Researcher: The target is the probable chemoreceptor glutamine deamidase CheD from Candidatus Edwardsbacteria: MSDQLIVKIADYKTARSPAIITTHGLGSCLAIIIYDPQMKTGGLAHVMLPEPDLARNQSNPAKFVTTALKELIQSLEGMGCSRIRMVSKLVGGANMFSKLLNSGKTSYSNIGQRNTLQAKQELNNYGIPVVAEDTGADYGRSVEFLTSSGTVVVHSFKAGMKEL

The starting design is a 77-residue minibinder: MSEKSVVKVKMEPKSKENQKKLLEAVKEVFDGGDVEVIGYREDDFVHLDVAIVDKDGKVYDSHNIVPLEDIKDYIID

Modelled complex:
Amino acid sequence: MSDQLIVKIADYKTARSPAIITTHGLGSCLAIIIYDPQMKTGGLAHVMLPEPDLARNQSNPAKFVTTALKELIQSLEGMGCSRIRMVSKLVGGANMFSKLLNSGKTSYSNIGQRNTLQAKQELNNYGIPVVAEDTGADYGRSVEFLTSSGTVVVHSFKAGMKEL
Amino acid sequence: MSEKSVVKVKMEPKSKENQKKLLEAVKEVFDGGDVEVIGYREDDFVHLDVAIVDKDGKVYDSHNIVPLEDIKDYIID
Repeated sequence: MSDQLIVKIADYKTARSPAIITTHGLGSCLAIIIYDPQMKTGGLAHVMLPEPDLARNQSNPAKFVTTALKELIQSLEGMGCSRIRMVSKLVGGANMFSKLLNSGKTSYSNIGQRNTLQAKQELNNYGIPVVAEDTGADYGRSVEFLTSSGTVVVHSFKAGMKEL
Repeated sequence: MSEKSVVKVKMEPKSKENQKKLLEAVKEVFDGGDVEVIGYREDDFVHLDVAIVDKDGKVYDSHNIVPLEDIKDYIID
């Protein structure tokens, strides 16, 4: 029997195989998935903003790409995962209101893109490769991450289903 | 079966004209289902929770963060 885990916005969870870790509501938010294929163990963080300086309330580390990644990696290492085996997949980081807001004139306004770029920078600094992504565009997504295989299933209203 | 797109926007726009502009723009962005948008301000951002319900009742939600400066003409401070 596979454990079923749901990650809410600004939260993260880890699990050994077999588990399914699900998150919904990915607009500009980003799902950061890390998996150790030897340990068959991984986690998913649902982050909102690139880094803590953008918010007055910084008390929840899972809200931000930088602090959520630190905690997720440390948690997985505490479960016996090795950073050198870890791989990552990224889902989300959309810009759903670009047509309305003229925000396409500057990249600063695209919070989804900023989340994705921050996550790639942080993962590169940790030496963890991003091996797949379904990011950007203008539609919302939800994710199922299967710890048994590392497979990530992405669902969206506009683009249907995709397997990473 | 009644299958129409419905847009519900719960924001505090600066004026009734700005509310109408925001509602029309949201309808243009979201198509093919019943749509609800709930917005609130936090820090220098506006958070927009969008829920789309398709004809089979399946819910597709998203949380969207937009800089306040990009949307301020549609909302109150």

Where do they meet?

Modeller: The binder's third strand hydrogen-bonds to the target's Gly25 to Ser28 loop. Around it, the target offers nonpolar side chains, including Leu49, Met96, Phe97 and Phe157, and the positively charged Arg56 and Lys63. All structures and effects on binding here are computed, not measured.

Researcher: The first step is Gly33Leu/Asn64Lys. The binder's loop residue Gly33 grazes target Phe157, and its third-strand Asn64 rests on target Met96 and Phe97. Would binding get stronger?

Modeller: No, it is predicted to weaken greatly, with no reliable pose. Lysine's charge may suit that nonpolar patch poorly, though losing a flexible glycine could also matter.

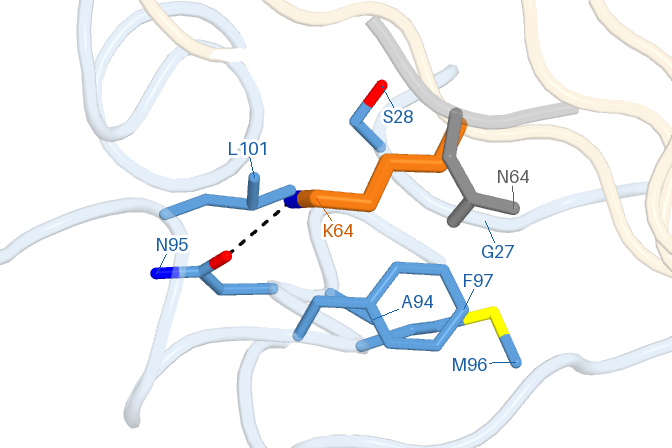
Asn64Lys, with the old side chain gray, the new one orange, and target residues including Met96 and Phe97 blue. Throughout, dashed lines are the polar contacts of just the one model drawn; the discussion ignores those that don't recur across predictions.

Researcher: The binder's second-strand His47 brushes target Met48, and its third-strand Pro67 meets target Ser109. Does His47Asp/Pro67Val hurt binding?

Modeller: Yes, the prediction is far worse. No dependable complex emerges, so contacts cannot tell us why.

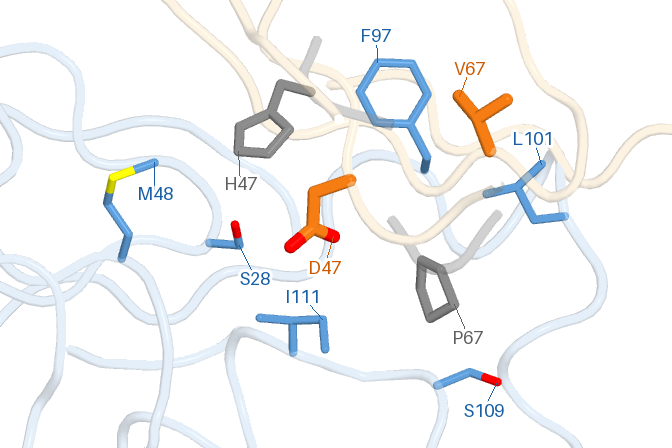
His47Asp/Pro67Val laid onto the earlier pose, near target Met48 and Ser109.

Researcher: The binder's loop residue Asp43 forms a salt bridge with target Arg56, and its second-strand Phe45 sits against target Leu49, Leu54 and Ile111. Does Asp43Asn/Phe45Glu help or harm?

Modeller: It harms predicted binding severely, leaving the binder's placement uncertain. Removing a charge pair and putting a carboxylate among nonpolar side chains are both plausible causes.

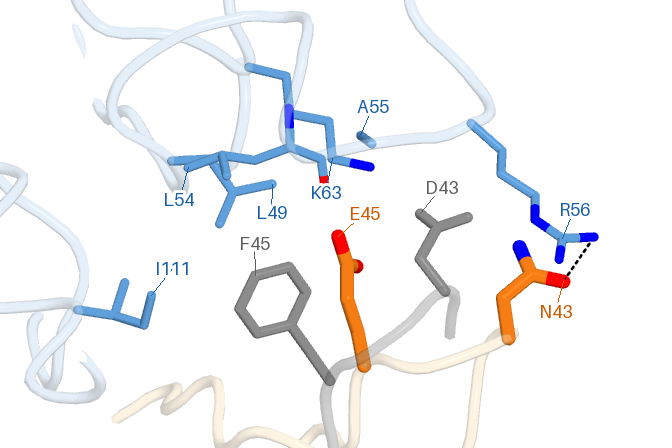
Asp43Asn/Phe45Glu near target Leu49, Leu54, Arg56 and Ile111.

Researcher: Is binding impaired by Ala25Gln/Leu48Ile/Asp70Glu? First-helix Ala25 touches target Leu100, second-strand Leu48 touches target Phe97, and second-helix Asp70 meets target Leu101 and hydrogen-bonds to target Ser109.

Modeller: No, modelled binding is preserved. The glutamine adds target Lys99, the isoleucine keeps Phe97, and the glutamate touches Ser109 without the hydrogen bond. Gains and losses may cancel. The start remains the working design.

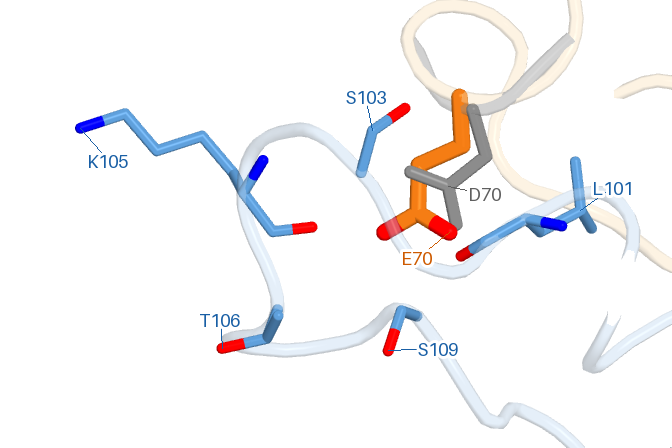
Asp70Glu near target Leu101, Lys105 and Ser109.

Researcher: Would Phe45Ile/Val50Ser/Ile65Pro strengthen binding? Second-strand Val50 contacts target Phe97. Third-strand Ile65 shares target Leu49 and Ile111 with binder Phe45, and its backbone hydrogen-bonds to target Ser28.

Modeller: No, it is expected to weaken. Neither the new isoleucine nor the proline reaches Ile111, the serine loses Phe97, and the Ser28 bond disappears. Proline lacks a backbone NH, which may explain that loss, while smaller side chains probably fill the interface less well.

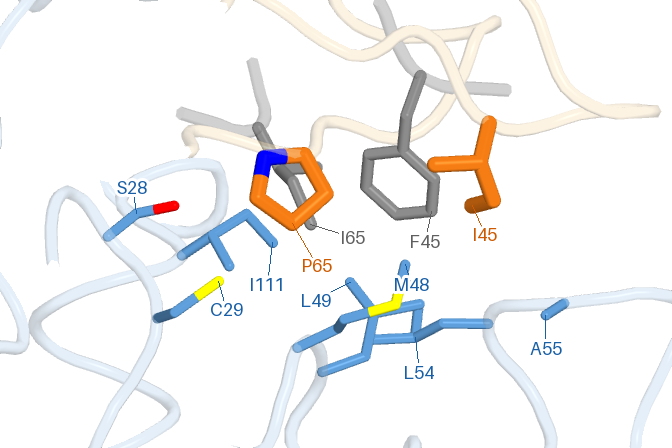
Phe45Ile/Ile65Pro near target Ser28, Met48, Leu49 and Ile111.

Researcher: Does Ile65Glu/Asp70Val hurt? Those binder positions contact target Ile111 and Ser109, respectively.

Modeller: Yes, computed binding suffers greatly. The glutamate keeps the backbone bond to target Ser28 but loses Ile111, and the valine loses the Ser109 bond. A charge against target Met48 and Leu49 is probably costly.

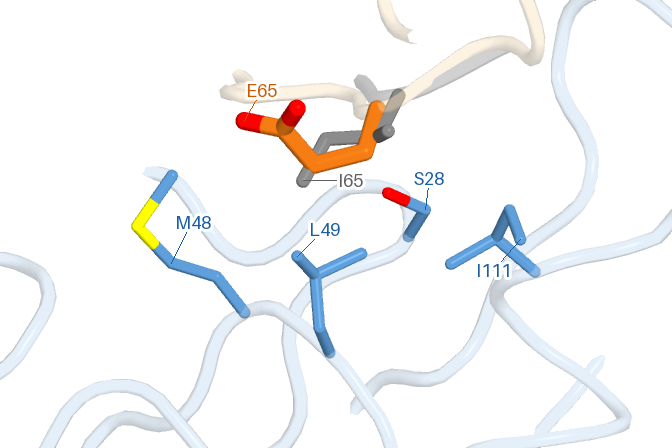
Ile65Glu near target Ser28, Met48, Leu49 and Ile111.

Researcher: In the binder's first helix, Ala25 meets target Leu100, and Phe30 meets target Met96 and Phe97. Tell me plainly whether Ala25Ile/Phe30Ile helps or harms.

Modeller: Neither, by prediction, so it is not kept. Binder Ile25 still touches Leu100, while Ile30 has no lasting target contact, suggesting that the ring is dispensable here.

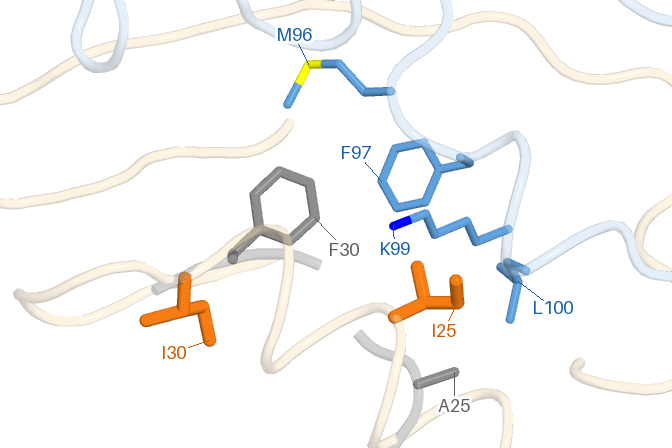
Ala25Ile/Phe30Ile near target Met96, Phe97 and Leu100.

Researcher: The binder's first-strand Val37 makes no consistent contact, and its third-strand Tyr60 lies against target Ser156 and Phe157. Is binding impaired by Val37Ile/Tyr60Gln?

Modeller: Not at all; predicted binding is enhanced, and this becomes the working design. The isoleucine reaches target Phe97. The glutamine keeps tyrosine's partners, adds target Gly140 and hydrogen-bonds to the Phe157 backbone. Either the added packing or the new bond could be responsible.

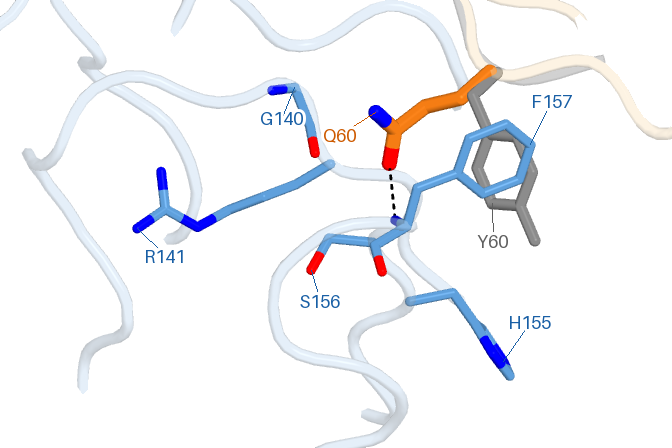
Tyr60Gln near target Gly140, Ser156 and Phe157.

Researcher: The binder's first-helix Val26 now touches target Met96 and Phe97, and its Asp43 still pairs with target Arg56. Would Val26Leu/Asp43Glu strengthen binding?

Modeller: No, modelled binding weakens instead. The leucine loses both contacts. The glutamate bonds to the backbone of target Arg56 and Asn57, but the salt bridge passes to binder Asp44. Longer side chains may fit less well despite similar chemistry.

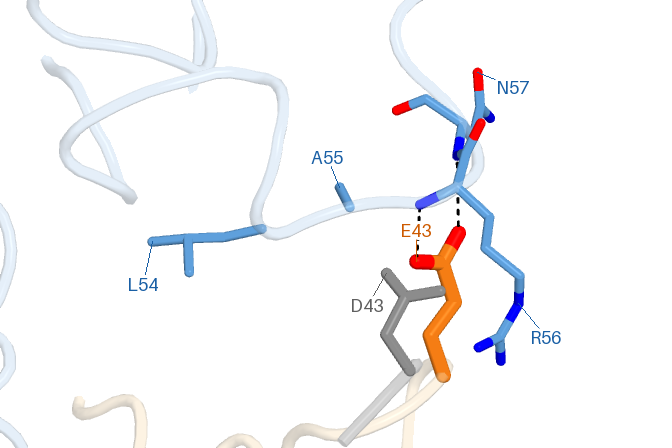
Asp43Glu near target Ala55, Arg56 and Asn57.

Researcher: Does Val26Ala/Glu42Thr/Asp61Tyr hurt? Besides that valine, it replaces first-strand Glu42, which pairs with target Lys63, and third-strand Asp61, which skims target Gly25 and Leu26.

Modeller: Yes, it hurts predicted binding. The alanine only brushes target Met96, the threonine loses the salt bridge, and the tyrosine adds no firm contact. Lost packing and charge pairing probably go uncompensated.

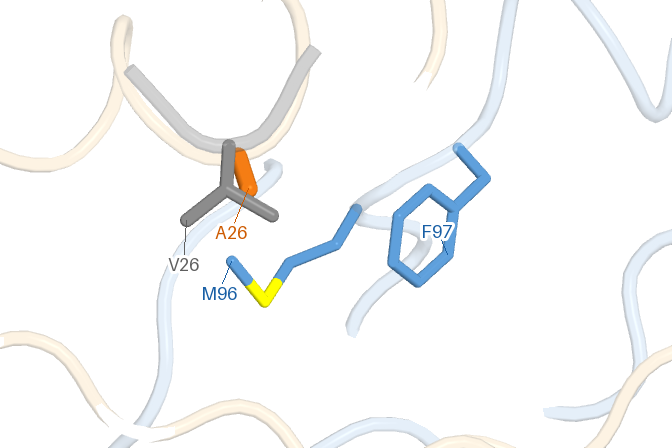
Val26Ala near target Met96 and Phe97.

Researcher: Binder Ala25 now contacts target Phe97 and Leu100, while binder Gly33 has no stable partner. Does Ala25Trp/Gly33Lys help or harm?

Modeller: It helps in the prediction, and both edits are kept. The tryptophan spreads across target Met96, Phe97, Lys99 and Leu100 and hydrogen-bonds to the Met96 backbone. The lysine lies against target Phe157. Both probably bury more nonpolar surface.

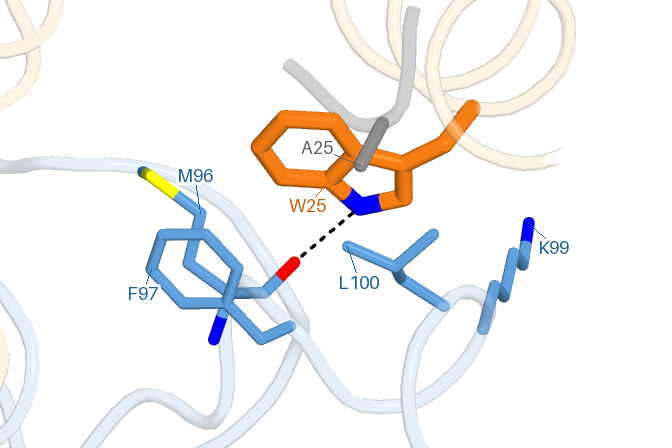
Ala25Trp near target Met96, Phe97, Lys99 and Leu100.

Researcher: Is binding impaired by Asp43Leu/Ile52Val? The aspartate holds target Arg56 by both side chain and backbone, and second-strand Ile52 touches target Phe157.

Modeller: Yes, predicted binding is badly impaired, with no convincing pose. Leucine's side chain can make neither polar interaction, a likely cause, although shortening the isoleucine may contribute.

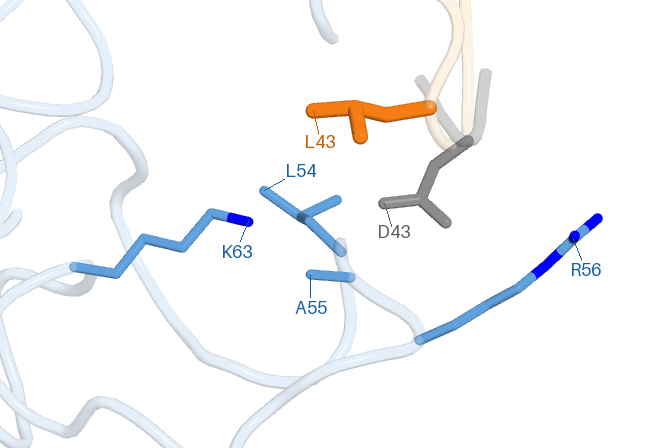
Asp43Leu laid onto the earlier pose, near target Ala55, Arg56 and Lys63.

Researcher: Binder Trp25 covers the target's Met96 to Leu100 patch, and second-helix Ile71 meets target Phe97 and Leu101. Would Trp25Ala/Ile71Val strengthen binding?

Modeller: No, it is expected to weaken. The alanine retains only Leu100 and the valine only Leu101. This supports a role for tryptophan, though the second edit clouds the comparison.

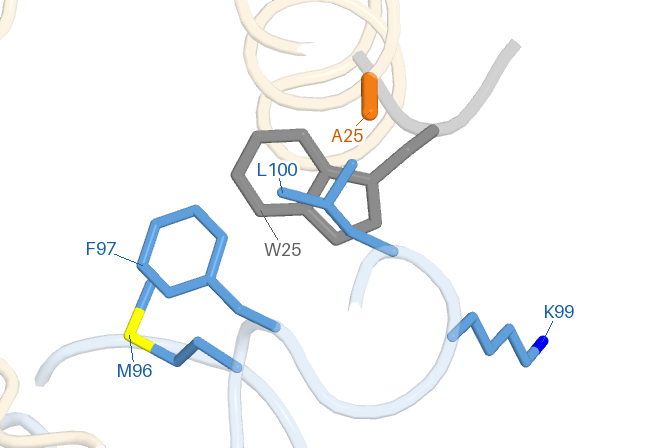
Trp25Ala near target Met96, Phe97, Lys99 and Leu100.

Researcher: Does Val29Thr/Leu48Phe/Asp61Pro hurt? The backbone of first-helix Val29 hydrogen-bonds to target Lys158, binder Leu48 touches target Phe97, and binder Asp61 grazes target His24 to Leu26.

Modeller: No, it helps computed binding and becomes the working design. The phenylalanine meets Phe97 and the proline settles against target Gly25, though the Lys158 bond is lost. Aromatic packing or a stiffer backbone may outweigh that loss.

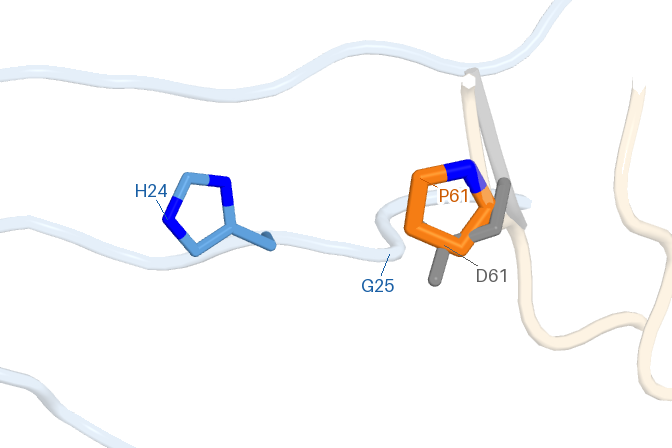
Asp61Pro near target His24 and Gly25.

Researcher: The binder's first-helix Glu28 brushes target Lys99, while its Lys33 and Phe48 contact target Phe157 and Phe97, respectively. Tell me whether Glu28Tyr/Lys33Ala/Phe48Ile helps or harms.

Modeller: It harms predicted binding. The tyrosine rests on Lys99 and the isoleucine keeps Phe97, but the alanine loses Phe157. That loss, or giving up the ring at binder position 48, may be responsible.

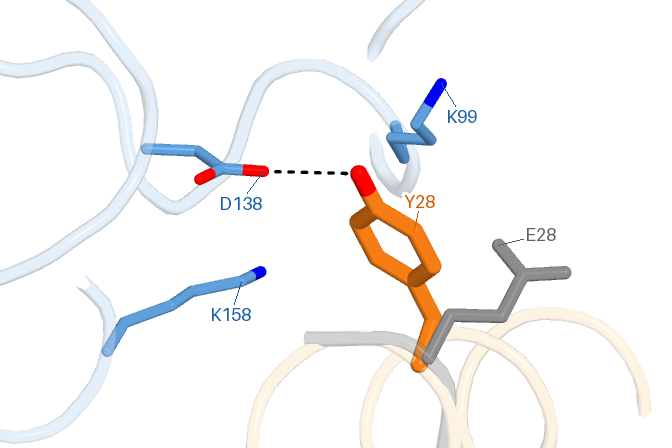
Glu28Tyr near target Lys99, Asp138 and Lys158.

Researcher: Which design is best overall?

Modeller: The one carrying Ala25Trp/Val29Thr/Gly33Lys/Val37Ile/Leu48Phe/Tyr60Gln/Asp61Pro, predicted to bind far better than the start, with a confidently modelled interface: MSEKSVVKVKMEPKSKENQKKLLEWVKETFDGKDVEIIGYREDDFVHFDVAIVDKDGKVQPSHNIVPLEDIKDYIID

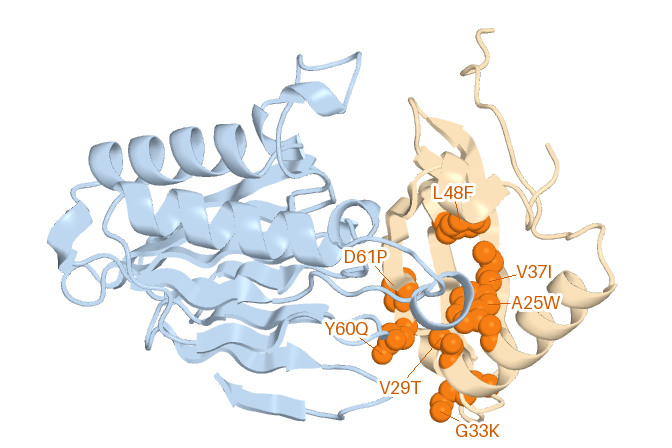
The final complex, with the target pale blue, the binder pale orange, and side chains that differ from the start as orange spheres.

Researcher: What does this target want from a binder?

Modeller: The predictions favor a strand paired with the target's Gly25 to Ser28 loop through the backbones of binder His63 and Ile65. They favor bulky nonpolar side chains at binder positions 45 and 65, against target Leu49 and Ile111, and the acids Glu42 and Asp43 opposite target Lys63 and Arg56.

The target's patch around Phe97 appears to suit large aromatic or aliphatic groups, here binder Trp25, Ile37 and Phe48. Target Phe157 accommodates the long side chain of binder Lys33 and a hydrogen bond from binder Gln60, while binder Pro61 fits against target Gly25.

The predictions argue against charges at binder positions 45, 64 and 65, proline at 65, and replacing Val26 or Asp43. Every step combines edits, so each single-position preference remains an inference.